An antibody Fv modelled against an HTH hxlR-type protein

The starting design was an antibody Fv that lay across helices and loops of an HTH hxlR-type domain-containing protein from candidate division MSBL1. All structures and binding outcomes described here were predicted computationally rather than measured.

Target sequence: MNEDKVVSAMDNLLCRKWTLRLLMNLQANSPRRFNEISNDLSGISSKTLSKRLKTLKAKSIIKRKSYSEIPPRVEYSLTEKGEKLIKSFDDVMKWAENWM

Starting design: VH: EVQLQQSGPELVQPGASVKISCKTSGYPFLMLLIHWVKQSHGKSLEWIGGILAIFGFSSYKQSFKDKATLTVDKSSSTAYMELNSLTSEDSAVYYCATNDMDYWGQGTLVTVSA VL: DILLTQSPAILSVSPGERVSFSCRASQSVEEELHWFQQRINGSPRLLIEYADELVSGIPSRFSGSGSGTDFTLTINSVESEDIADYYCQQSQNSPRTFGSGTKLEIK

The predicted pose of the binder on its target:
Amino acid sequence: MNEDKVVSAMDNLLCRKWTLRLLMNLQANSPRRFNEISNDLSGISSKTLSKRLKTLKAKSIIKRKSYSEIPPRVEYSLTEKGEKLIKSFDDVMKWAENWM
Amino acid sequence: EVQLQQSGPELVQPGASVKISCKTSGYPFLMLLIHWVKQSHGKSLEWIGGILAIFGFSSYKQSFKDKATLTVDKSSSTAYMELNSLTSEDSAVYYCATNDMDYWGQGTLVTVSA
Amino acid sequence: DILLTQSPAILSVSPGERVSFSCRASQSVEEELHWFQQRINGSPRLLIEYADELVSGIPSRFSGSGSGTDFTLTINSVESEDIADYYCQQSQNSPRTFGSGTKLEIK
């Protein structure tokens, strides 16, 4: 195990504000629309949520699906990689939610 | 509220070591990544490294790998940084900070003089 | 390591004026650029994260803009309490790096 790579990965992802709460929300409620996630994560700004979703999508942890409707519908859900990630940290994430 | 309380100022001789503490409260310690930052007098801030409290895993800027050692004590929710083989170049204020660097300790002045 | 160049080193303005701080990165940091304030004898204080996100509790006269390599912190009407040093920081690549800072003075 390379400690330096683990610390760097955690700094860039799971230790960032909102990331764990966002992933747990998608684990429990997937798929979700932007506004549903925003309401579930009380206090998050729309800009912050959008940036977190963009980062997680770029890392293939979540997927974004756009439907050709009027108005357009966009949904977010976990990928297989995202589900494995959450499963790996499930106890830590549940502990954090309860202790905060 | 999240608080980081650092140990007090240190006056030390060249060649000695110093260990700075950073006691945290108001947030689950095991969810923290604690960053350490150096600020020499009249100069900018320099990232030293960080430590994941849950595993005690650390990462360092290359220039500090032989200078600094980061540790944690989970039972007291305290992070530590030890600086070894001190020289006048190590005289600075040292800070600890949380994950996104949104909360900072008050700083610890280290002065190295003969 | 990503070099952050802040300019100018000193900004001197009158109360109520609009002021802008520049930060340029040696390579793209996307939106991973943050701004800190440090008053004399104080710890750094996070003002803006991710280029343009105002931190809770920070006055709305502060704003940030930019992406990639060029970033700006703006105070739209400077107050005397804004006398401080201002630093940018990137978190795109390890190690995290800071700019050299810009000192804000009030005439």
């Amino acid at each position: 195990m390379n400690e330096d790579k683990v610390v760097s990965a955690m700094d860039n992802l799971l230790c960032r504000k909102w990331t764990l709460r966002l992933l747990m929300n998608l684990q429990a409620n997937s798929p979700r629309r932007f506004n549903e996630i925003s309401n579930d994560l009380s206090g998050i700004s729309s800009k912050t949520l959008s940036k977190r979703l963009k980062t997680l999508k770029a890392k293939s942890i979540i997927k974004r699906k756009s439907y050709s409707e009027i108005p357009p519908r966009v949904e977010y859900s976990l990928t297989e990689k995202g589900e494995k990630l959450i499963k790996s940290f499930d106890d830590v994430m549940k502990w954090a939610e309860n202790w905060m | 509220e999240v608080q980081l309380q650092q140990s007090g100022p240190e006056l030390v001789q060249p060649g000695a070591s110093v260990k700075i503490s950073c006691k945290t409260s108001g947030y689950p310690f095991l969810m923290l990544l604690i960053h350490w930052v150096k600020q020499s007098h009249g100069k900018s801030l320099e990232w030293i490294g960080g430590i994941l409290a849950i595993f005690g895993f650390s990462s360092y800027k290359q220039s500090f790998k032989d200078k600094a050692t980061l540790t944690v004590d989970k039972s007291s929710s305290t992070a530590y940084m030890e600086l070894n083989s001190l020289t006048s170049e190590d005289s600075a204020v040292y800070y600890c900070a949380t994950n996104d660097m949104d909360y900072w300790g008050q700083g610890t002045l280290v002065t190295v003089s003969a | 390591d990503i070099l952050l160049t802040q300019s100018p080193a000193i900004l001197s303005v009158s109360p109520g004026e609009r002021v802008s701080f520049s930060c340029r990165a040696s390579q793209s940091v996307e939106e991973e650029l943050h701004w800190f304030q440090q008053r004399i004898n104080g710890s750094p204080r996070l003002l803006i994260e991710y280029a343009d996100e105002l931190v809770s509790g920070i006055p709305s006269r502060f704003s940030g803009s930019g992406s990639g390599t060029d970033f700006t912190l703006t105070i739209n009407s400077v107050e005397s309490e804004d006398i401080a040093d201002y630093y940018c920081q990137q978190s795109q690549n390890s190690p995290r790096t800071f700019g050299s800072g810009t000192k804000l003075e009030i005439k």

Numbering is sequential along each chain. Binder residues are marked HC (heavy chain) or LC (light chain), and unmarked residues belong to the target.

The heavy chain covered a largely hydrophobic surface, with HC Leu52 against Val6, Val7 and Met10, and HC Ile54 against Val92. The light chain offered acidic side chains to Arg16, Lys17, Lys47 and Lys51. Each round was built on and compared with the template, the best design up to that point.

Round 1 combined HC p.Leu30Ile and p.Leu33Thr with LC p.Tyr50Trp and p.Asp52Leu, and was predicted to be severely damaging. No reliable pose emerged. Leucine could not supply the salt bridges that LC Asp52 had made with Lys47 and Lys51, although no single cause was isolated.

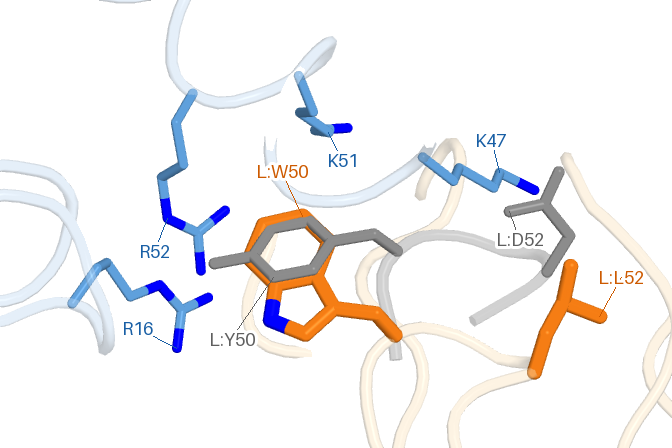
LC p.Tyr50Trp and p.Asp52Leu near Arg16, Lys47, Lys51 and Arg52, with old side chains gray, new ones orange and target residues blue. The close-ups each come from a single predicted structure, whose polar contacts are dashed; the description keeps to bonds found in a majority of the models.

Round 2, LC p.Glu31Leu and p.Tyr50Pro, came out ahead in the prediction and became the template. LC Leu31 rested against Lys47, whereas the glutamate had lacked a stable partner. LC Pro50 met Thr48, replacing the tyrosine's contacts with Arg16, Lys51 and Arg52. New salt bridges joined LC Glu30 to Lys51 and LC Glu32 to Arg52, suggesting a better fit to this basic surface.

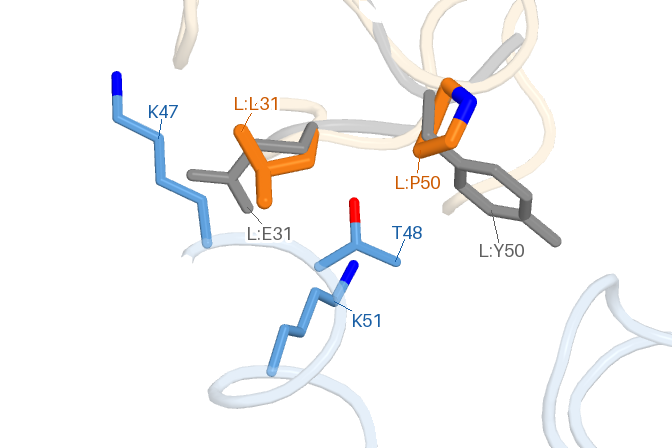
LC p.Tyr50Pro and p.Glu31Leu near Lys47, Thr48 and Lys51, with the old binder laid onto the new pose.

Round 3 introduced HC p.Leu33Tyr, p.Gly56Tyr, p.Ser59Thr and p.Asp100Asn, together computed to be unfavorable. HC Tyr33 reached Val7 instead of Asp11, HC Thr59 lacked the serine's hydrogen bond to Asp4, and HC Ser58 released Glu3. A looser hold on the target's N-terminal helix may have been responsible.

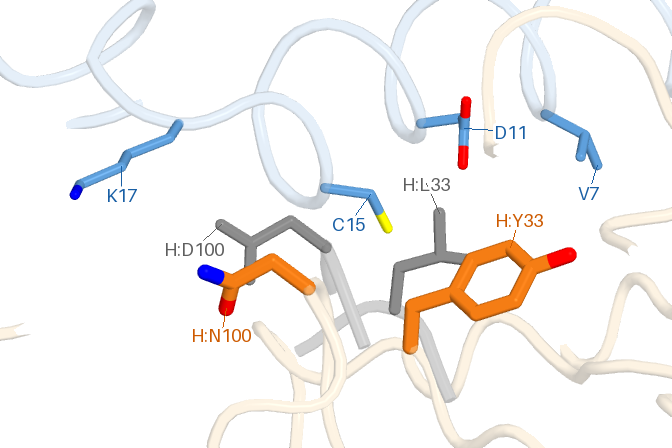
HC p.Leu33Tyr and p.Asp100Asn near Val7, Asp11, Cys15 and Lys17.

In round 4, HC p.Leu52Tyr alone was inferior by the score. Tyrosine kept Met10 but lost Val6 and Val7, suggesting that branched, nonpolar leucine fitted this helix better than a flat ring with a polar tip.

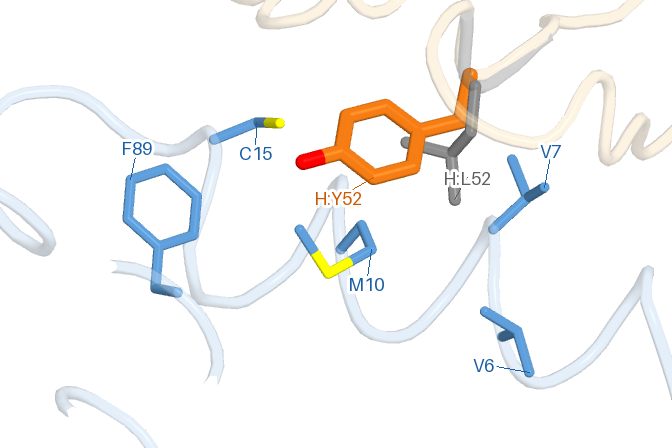
HC p.Leu52Tyr among Val6, Val7, Met10, Cys15 and Phe89.

Round 5 joined HC p.Leu30Phe, p.Gly50Gln and p.Leu52Ile to LC p.Gln92Tyr and came out far behind in the prediction. The Fv could not be placed with confidence. Crowding near Val7, which HC Gly50 had grazed, or loss of the hydrogen bond from LC Gln92 to Lys51 could have contributed.

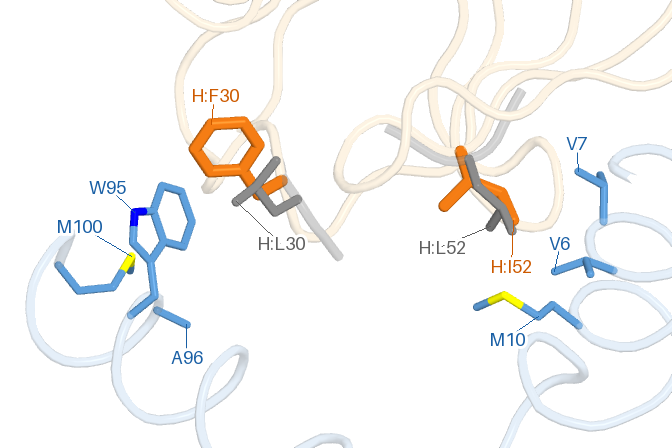
HC p.Leu52Ile and p.Leu30Phe near Val6, Val7, Met10 and Trp95.

Round 6, comprising HC p.Met31Ala, p.Ala53Pro and p.Asp100Gln with LC p.Val55Ala, was predicted to be advantageous, and all four substitutions entered the template. HC Ala31 gave up most of the methionine's packing against Phe89 and Met93, while HC Gln100 settled against Lys17, which the shorter aspartate had only brushed. Cys15 gained packing from HC Leu32 and a hydrogen bond to its backbone from HC Asn99. Neither HC Pro53 nor LC Ala55 made lasting contact. Closer engagement of the Cys15 loop plausibly outweighed the losses, but the credit could not be divided.

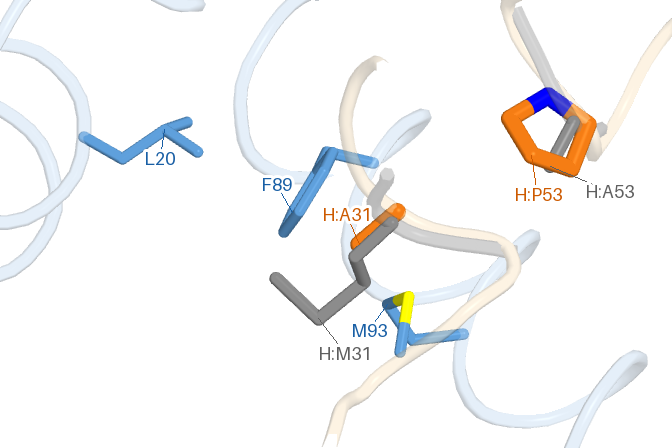
HC p.Met31Ala and p.Ala53Pro with Leu20, Phe89 and Met93.

In round 7, LC p.Ser91Tyr was computed to be strongly unfavorable. Serine had skimmed Asn12 and Arg16, whereas tyrosine packed against Arg16 and made a backbone hydrogen bond to it. HC Leu32 lost Cys15, however, so the bulky ring may have disturbed the fit around this loop.

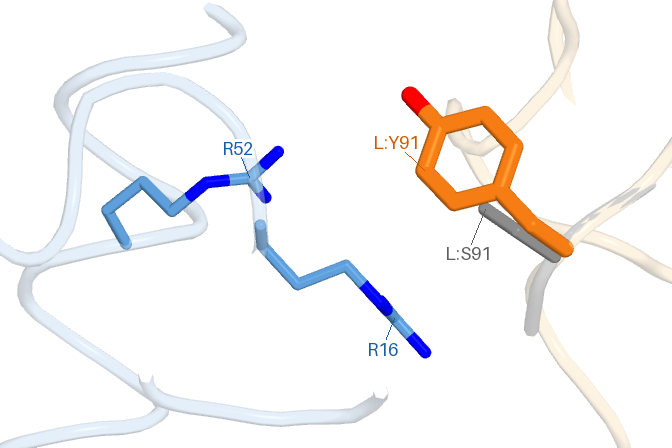
LC p.Ser91Tyr beside Arg16 and Arg52.

Round 8 paired LC p.Leu31Trp with LC p.Ser94Asn and was far inferior by the score. Tryptophan lay on Lys51 and Lys54 rather than Lys47 and Lys51, and asparagine gained a hydrogen bond to Ser8. These contacts apparently did not offset losing the salt bridge from LC Glu30 to Lys51 and the packing of HC Ile54 on Val92.

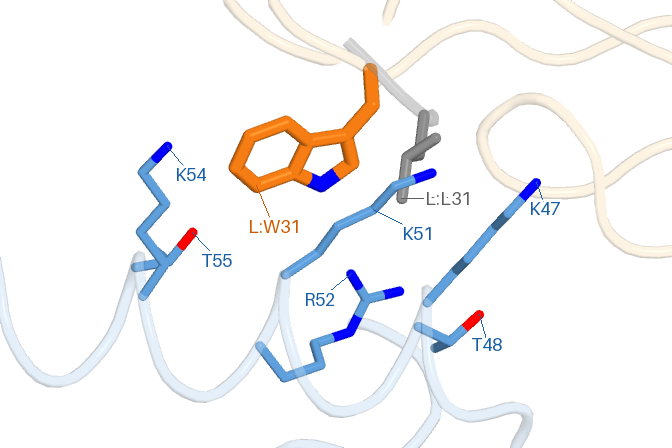
LC p.Leu31Trp near Lys47, Lys51 and Lys54.

Round 9, HC p.Leu30Met, p.Leu52Arg, p.Ile54Val and p.Ser58Asn, was predicted to be very harmful. No dependable complex was obtained. Placing a charge where HC Leu52 had covered Val7 and Met10 was a likely, though unisolated, cause.

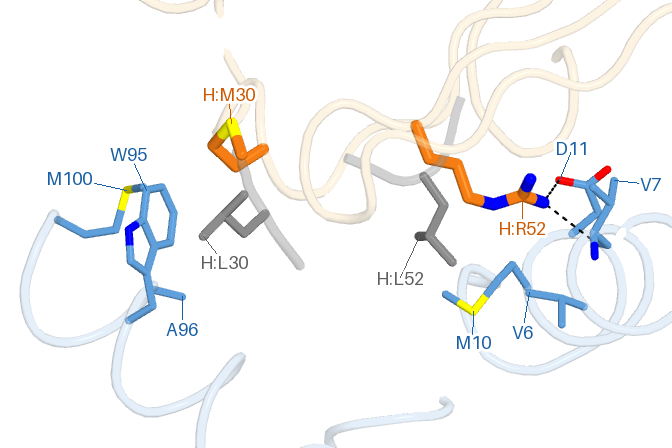
HC p.Leu52Arg and p.Leu30Met near Val7, Met10, Ala96 and Met100.

Round 10, the reversion LC p.Pro50Tyr, came out far behind in the prediction. Tyrosine retained Thr48 and added packing and hydrogen bonds at Lys17 and Arg52. Yet LC Glu53 lost its salt bridge with Lys17, which paired with LC Glu49 instead, and LC Leu31 left Lys51. Compact proline seemed valuable for the contacts it allowed its neighbors.

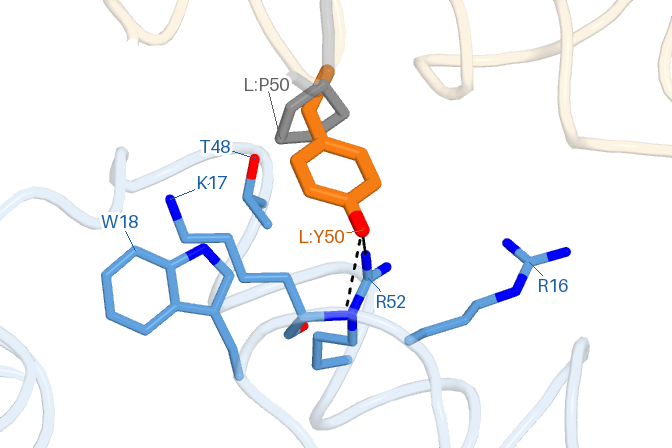
LC p.Pro50Tyr among Arg16, Lys17, Trp18, Thr48 and Arg52.

In round 11, HC p.Leu32Ile and p.Leu33Gln were predicted to be tolerated, with essentially no change, and were not retained. Both positions stopped packing on Cys15, but HC Gln33 formed a hydrogen bond to Asp11, which perhaps compensated.

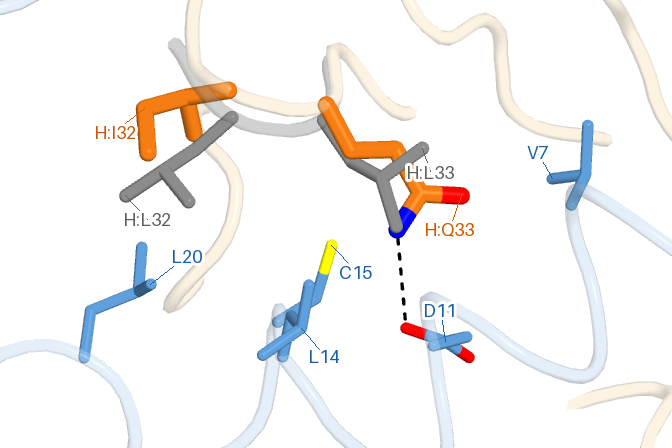
HC p.Leu33Gln and p.Leu32Ile near Asp11, Cys15 and Leu20.

Round 12 combined HC p.Phe57Leu with the reversion LC p.Leu31Glu and was computed to be unfavorable. HC Leu57 preserved the contacts with Met1, Glu3 and Val6. LC Glu31 hardly reached Lys47 and Lys51 despite its complementary charge, and packing on Cys15 diminished. Leucine may have suited the lysines' hydrocarbon stems better, although the two substitutions were not separated.

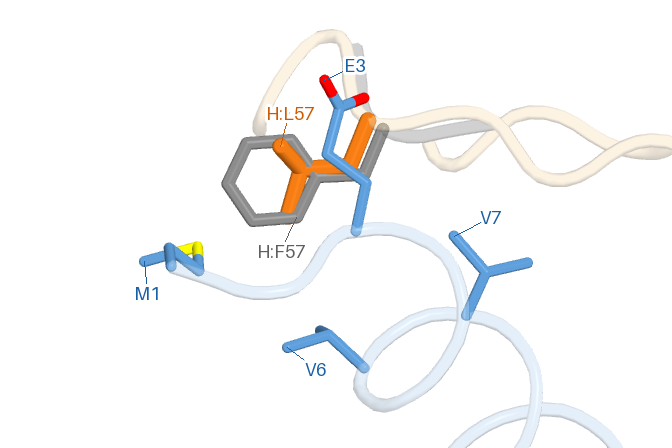
HC p.Phe57Leu beside Met1, Glu3, Val6 and Val7.

Round 13, HC p.Ser58Thr with LC p.Glu30Leu, p.Pro50Leu and p.Leu54Tyr, was predicted to be highly damaging. Threonine added a hydrogen bond to Glu3, but the pose shifted. LC Leu30 could not form the salt bridge to Lys51, LC Leu50 lay on Arg16 instead of Thr48, and heavy-chain contacts with Cys15 and Val92 were lost.

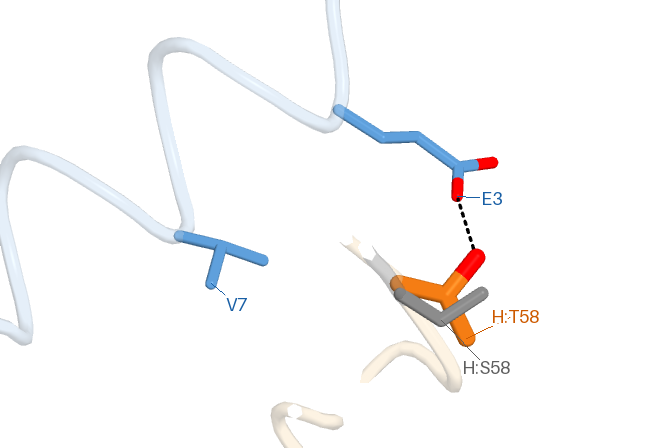
HC p.Ser58Thr near Glu3 and Val7, with the old binder laid onto the new pose.

Round 14 brought together HC p.Leu30Ile and p.Gln100Glu with LC p.Leu31Ile and p.Glu53His, and was markedly inferior by the score. LC Glu53 had formed a salt bridge with Lys17 and hydrogen bonds with Trp18, Ser45 and Thr48, whereas histidine merely leaned on Trp18. Losing this network probably mattered, though HC Glu100 also left Lys17 and LC Ile31 missed Lys47.

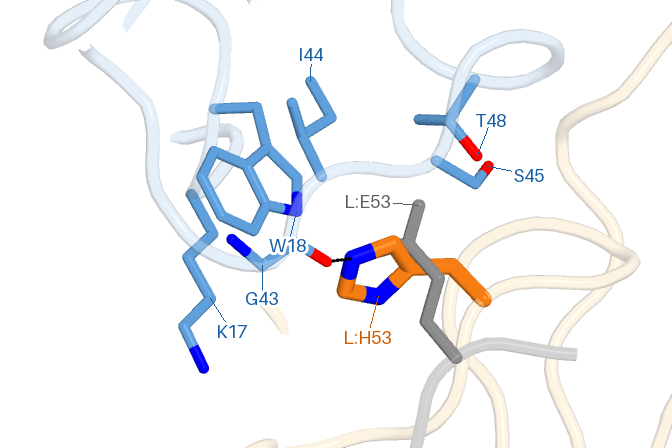
LC p.Glu53His among Lys17, Trp18, Ser45 and Thr48.

In round 15, HC p.Leu30Thr and p.His35Tyr with LC p.Glu32Val and p.Gln92Met were computed to be very unfavorable. No convincing pose remained to explain this. The nonpolar light-chain replacements were, however, ill suited to preserve the LC Glu32 salt bridge with Arg52 or the LC Gln92 side-chain hydrogen bond to Arg16.

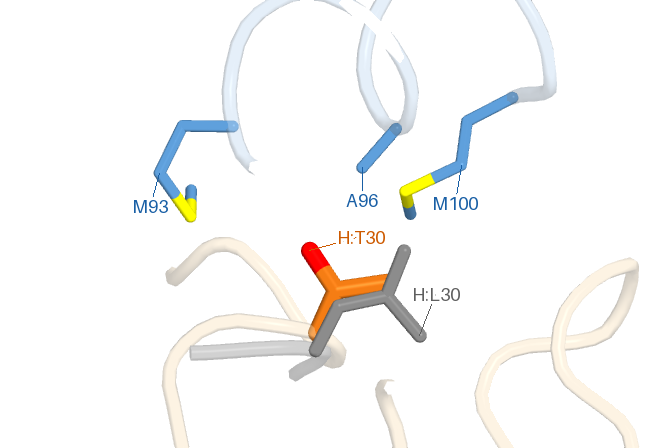
HC p.Leu30Thr near Met93, Ala96 and Met100, with the variant laid onto the template's pose.

Round 16, LC p.Glu53Asp and p.Ser91Thr, came out far behind in the prediction. Aspartate held Lys17 and Trp18 but lost Ile44, Ser45 and Thr48, implying that reach mattered as well as charge. Threonine may have shared the cost: like tyrosine in round 7, it gained a backbone hydrogen bond to Arg16 while heavy-chain packing on Cys15 receded.

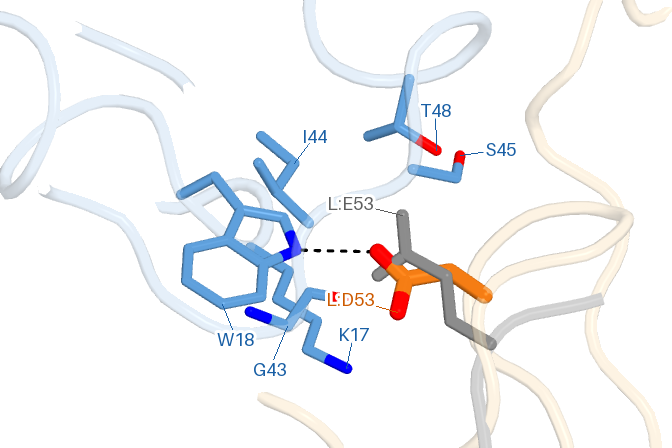
LC p.Glu53Asp among Lys17, Trp18, Ile44, Ser45 and Thr48.

In round 17, HC p.Ile34Met was predicted to be helpful and was retained. Neither residue touched the target consistently, so direct contacts did not explain the gain. An effect on the conformation of CDR-H1 was one possibility.

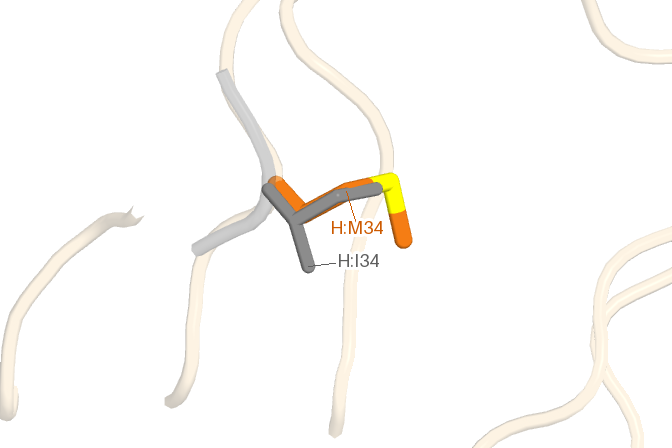
HC p.Ile34Met, with no target residue close enough to be drawn.

The round 17 design was the best overall, far superior to the start by the score and with a confidently predicted interface. It carried HC p.Met31Ala, p.Ile34Met, p.Ala53Pro and p.Asp100Gln, together with LC p.Glu31Leu, p.Tyr50Pro and p.Val55Ala.

Final design: VH: EVQLQQSGPELVQPGASVKISCKTSGYPFLALLMHWVKQSHGKSLEWIGGILPIFGFSSYKQSFKDKATLTVDKSSSTAYMELNSLTSEDSAVYYCATNQMDYWGQGTLVTVSA VL: DILLTQSPAILSVSPGERVSFSCRASQSVELELHWFQQRINGSPRLLIEPADELASGIPSRFSGSGSGTDFTLTINSVESEDIADYYCQQSQNSPRTFGSGTKLEIK

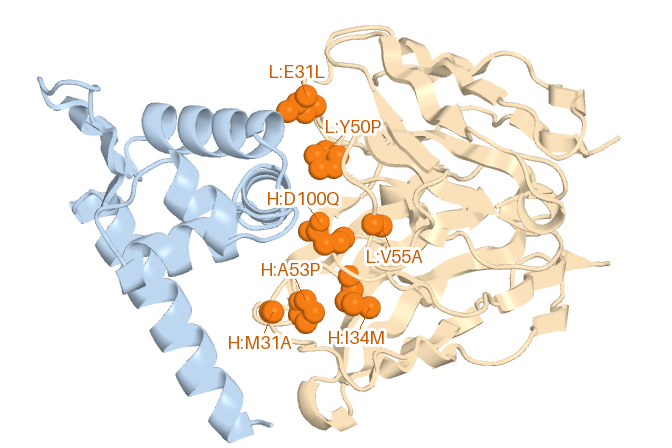
The final complex, with the target pale blue, the binder pale orange and side chains differing from the start as orange spheres.

Overall, the predictions favored nonpolar heavy-chain side chains on the target's helices: HC Leu52 on Val7 and Met10, HC Phe57 on Val6, HC Ile54 on Val92 and HC Leu30 on Ala96. Around Cys15 they favored packing by HC Leu32 and HC Leu33, with the amides of HC Asn99 and HC Gln100 bonding to the target's backbone and HC Met34 just outside the interface. The basic surface was best matched by the long carboxylate side chain of LC Glu53, compact LC Pro50, aliphatic LC Leu31, small LC Ser91, and the polar partners LC Glu30, LC Glu32 and LC Gln92. Tyrosine was individually disfavored at HC 52, LC 50 and LC 91, even where it added contacts. Combined substitutions also argued, less directly, against placing a charge at HC 52, shortening LC Glu53 or removing the light chain's salt-bridging acids.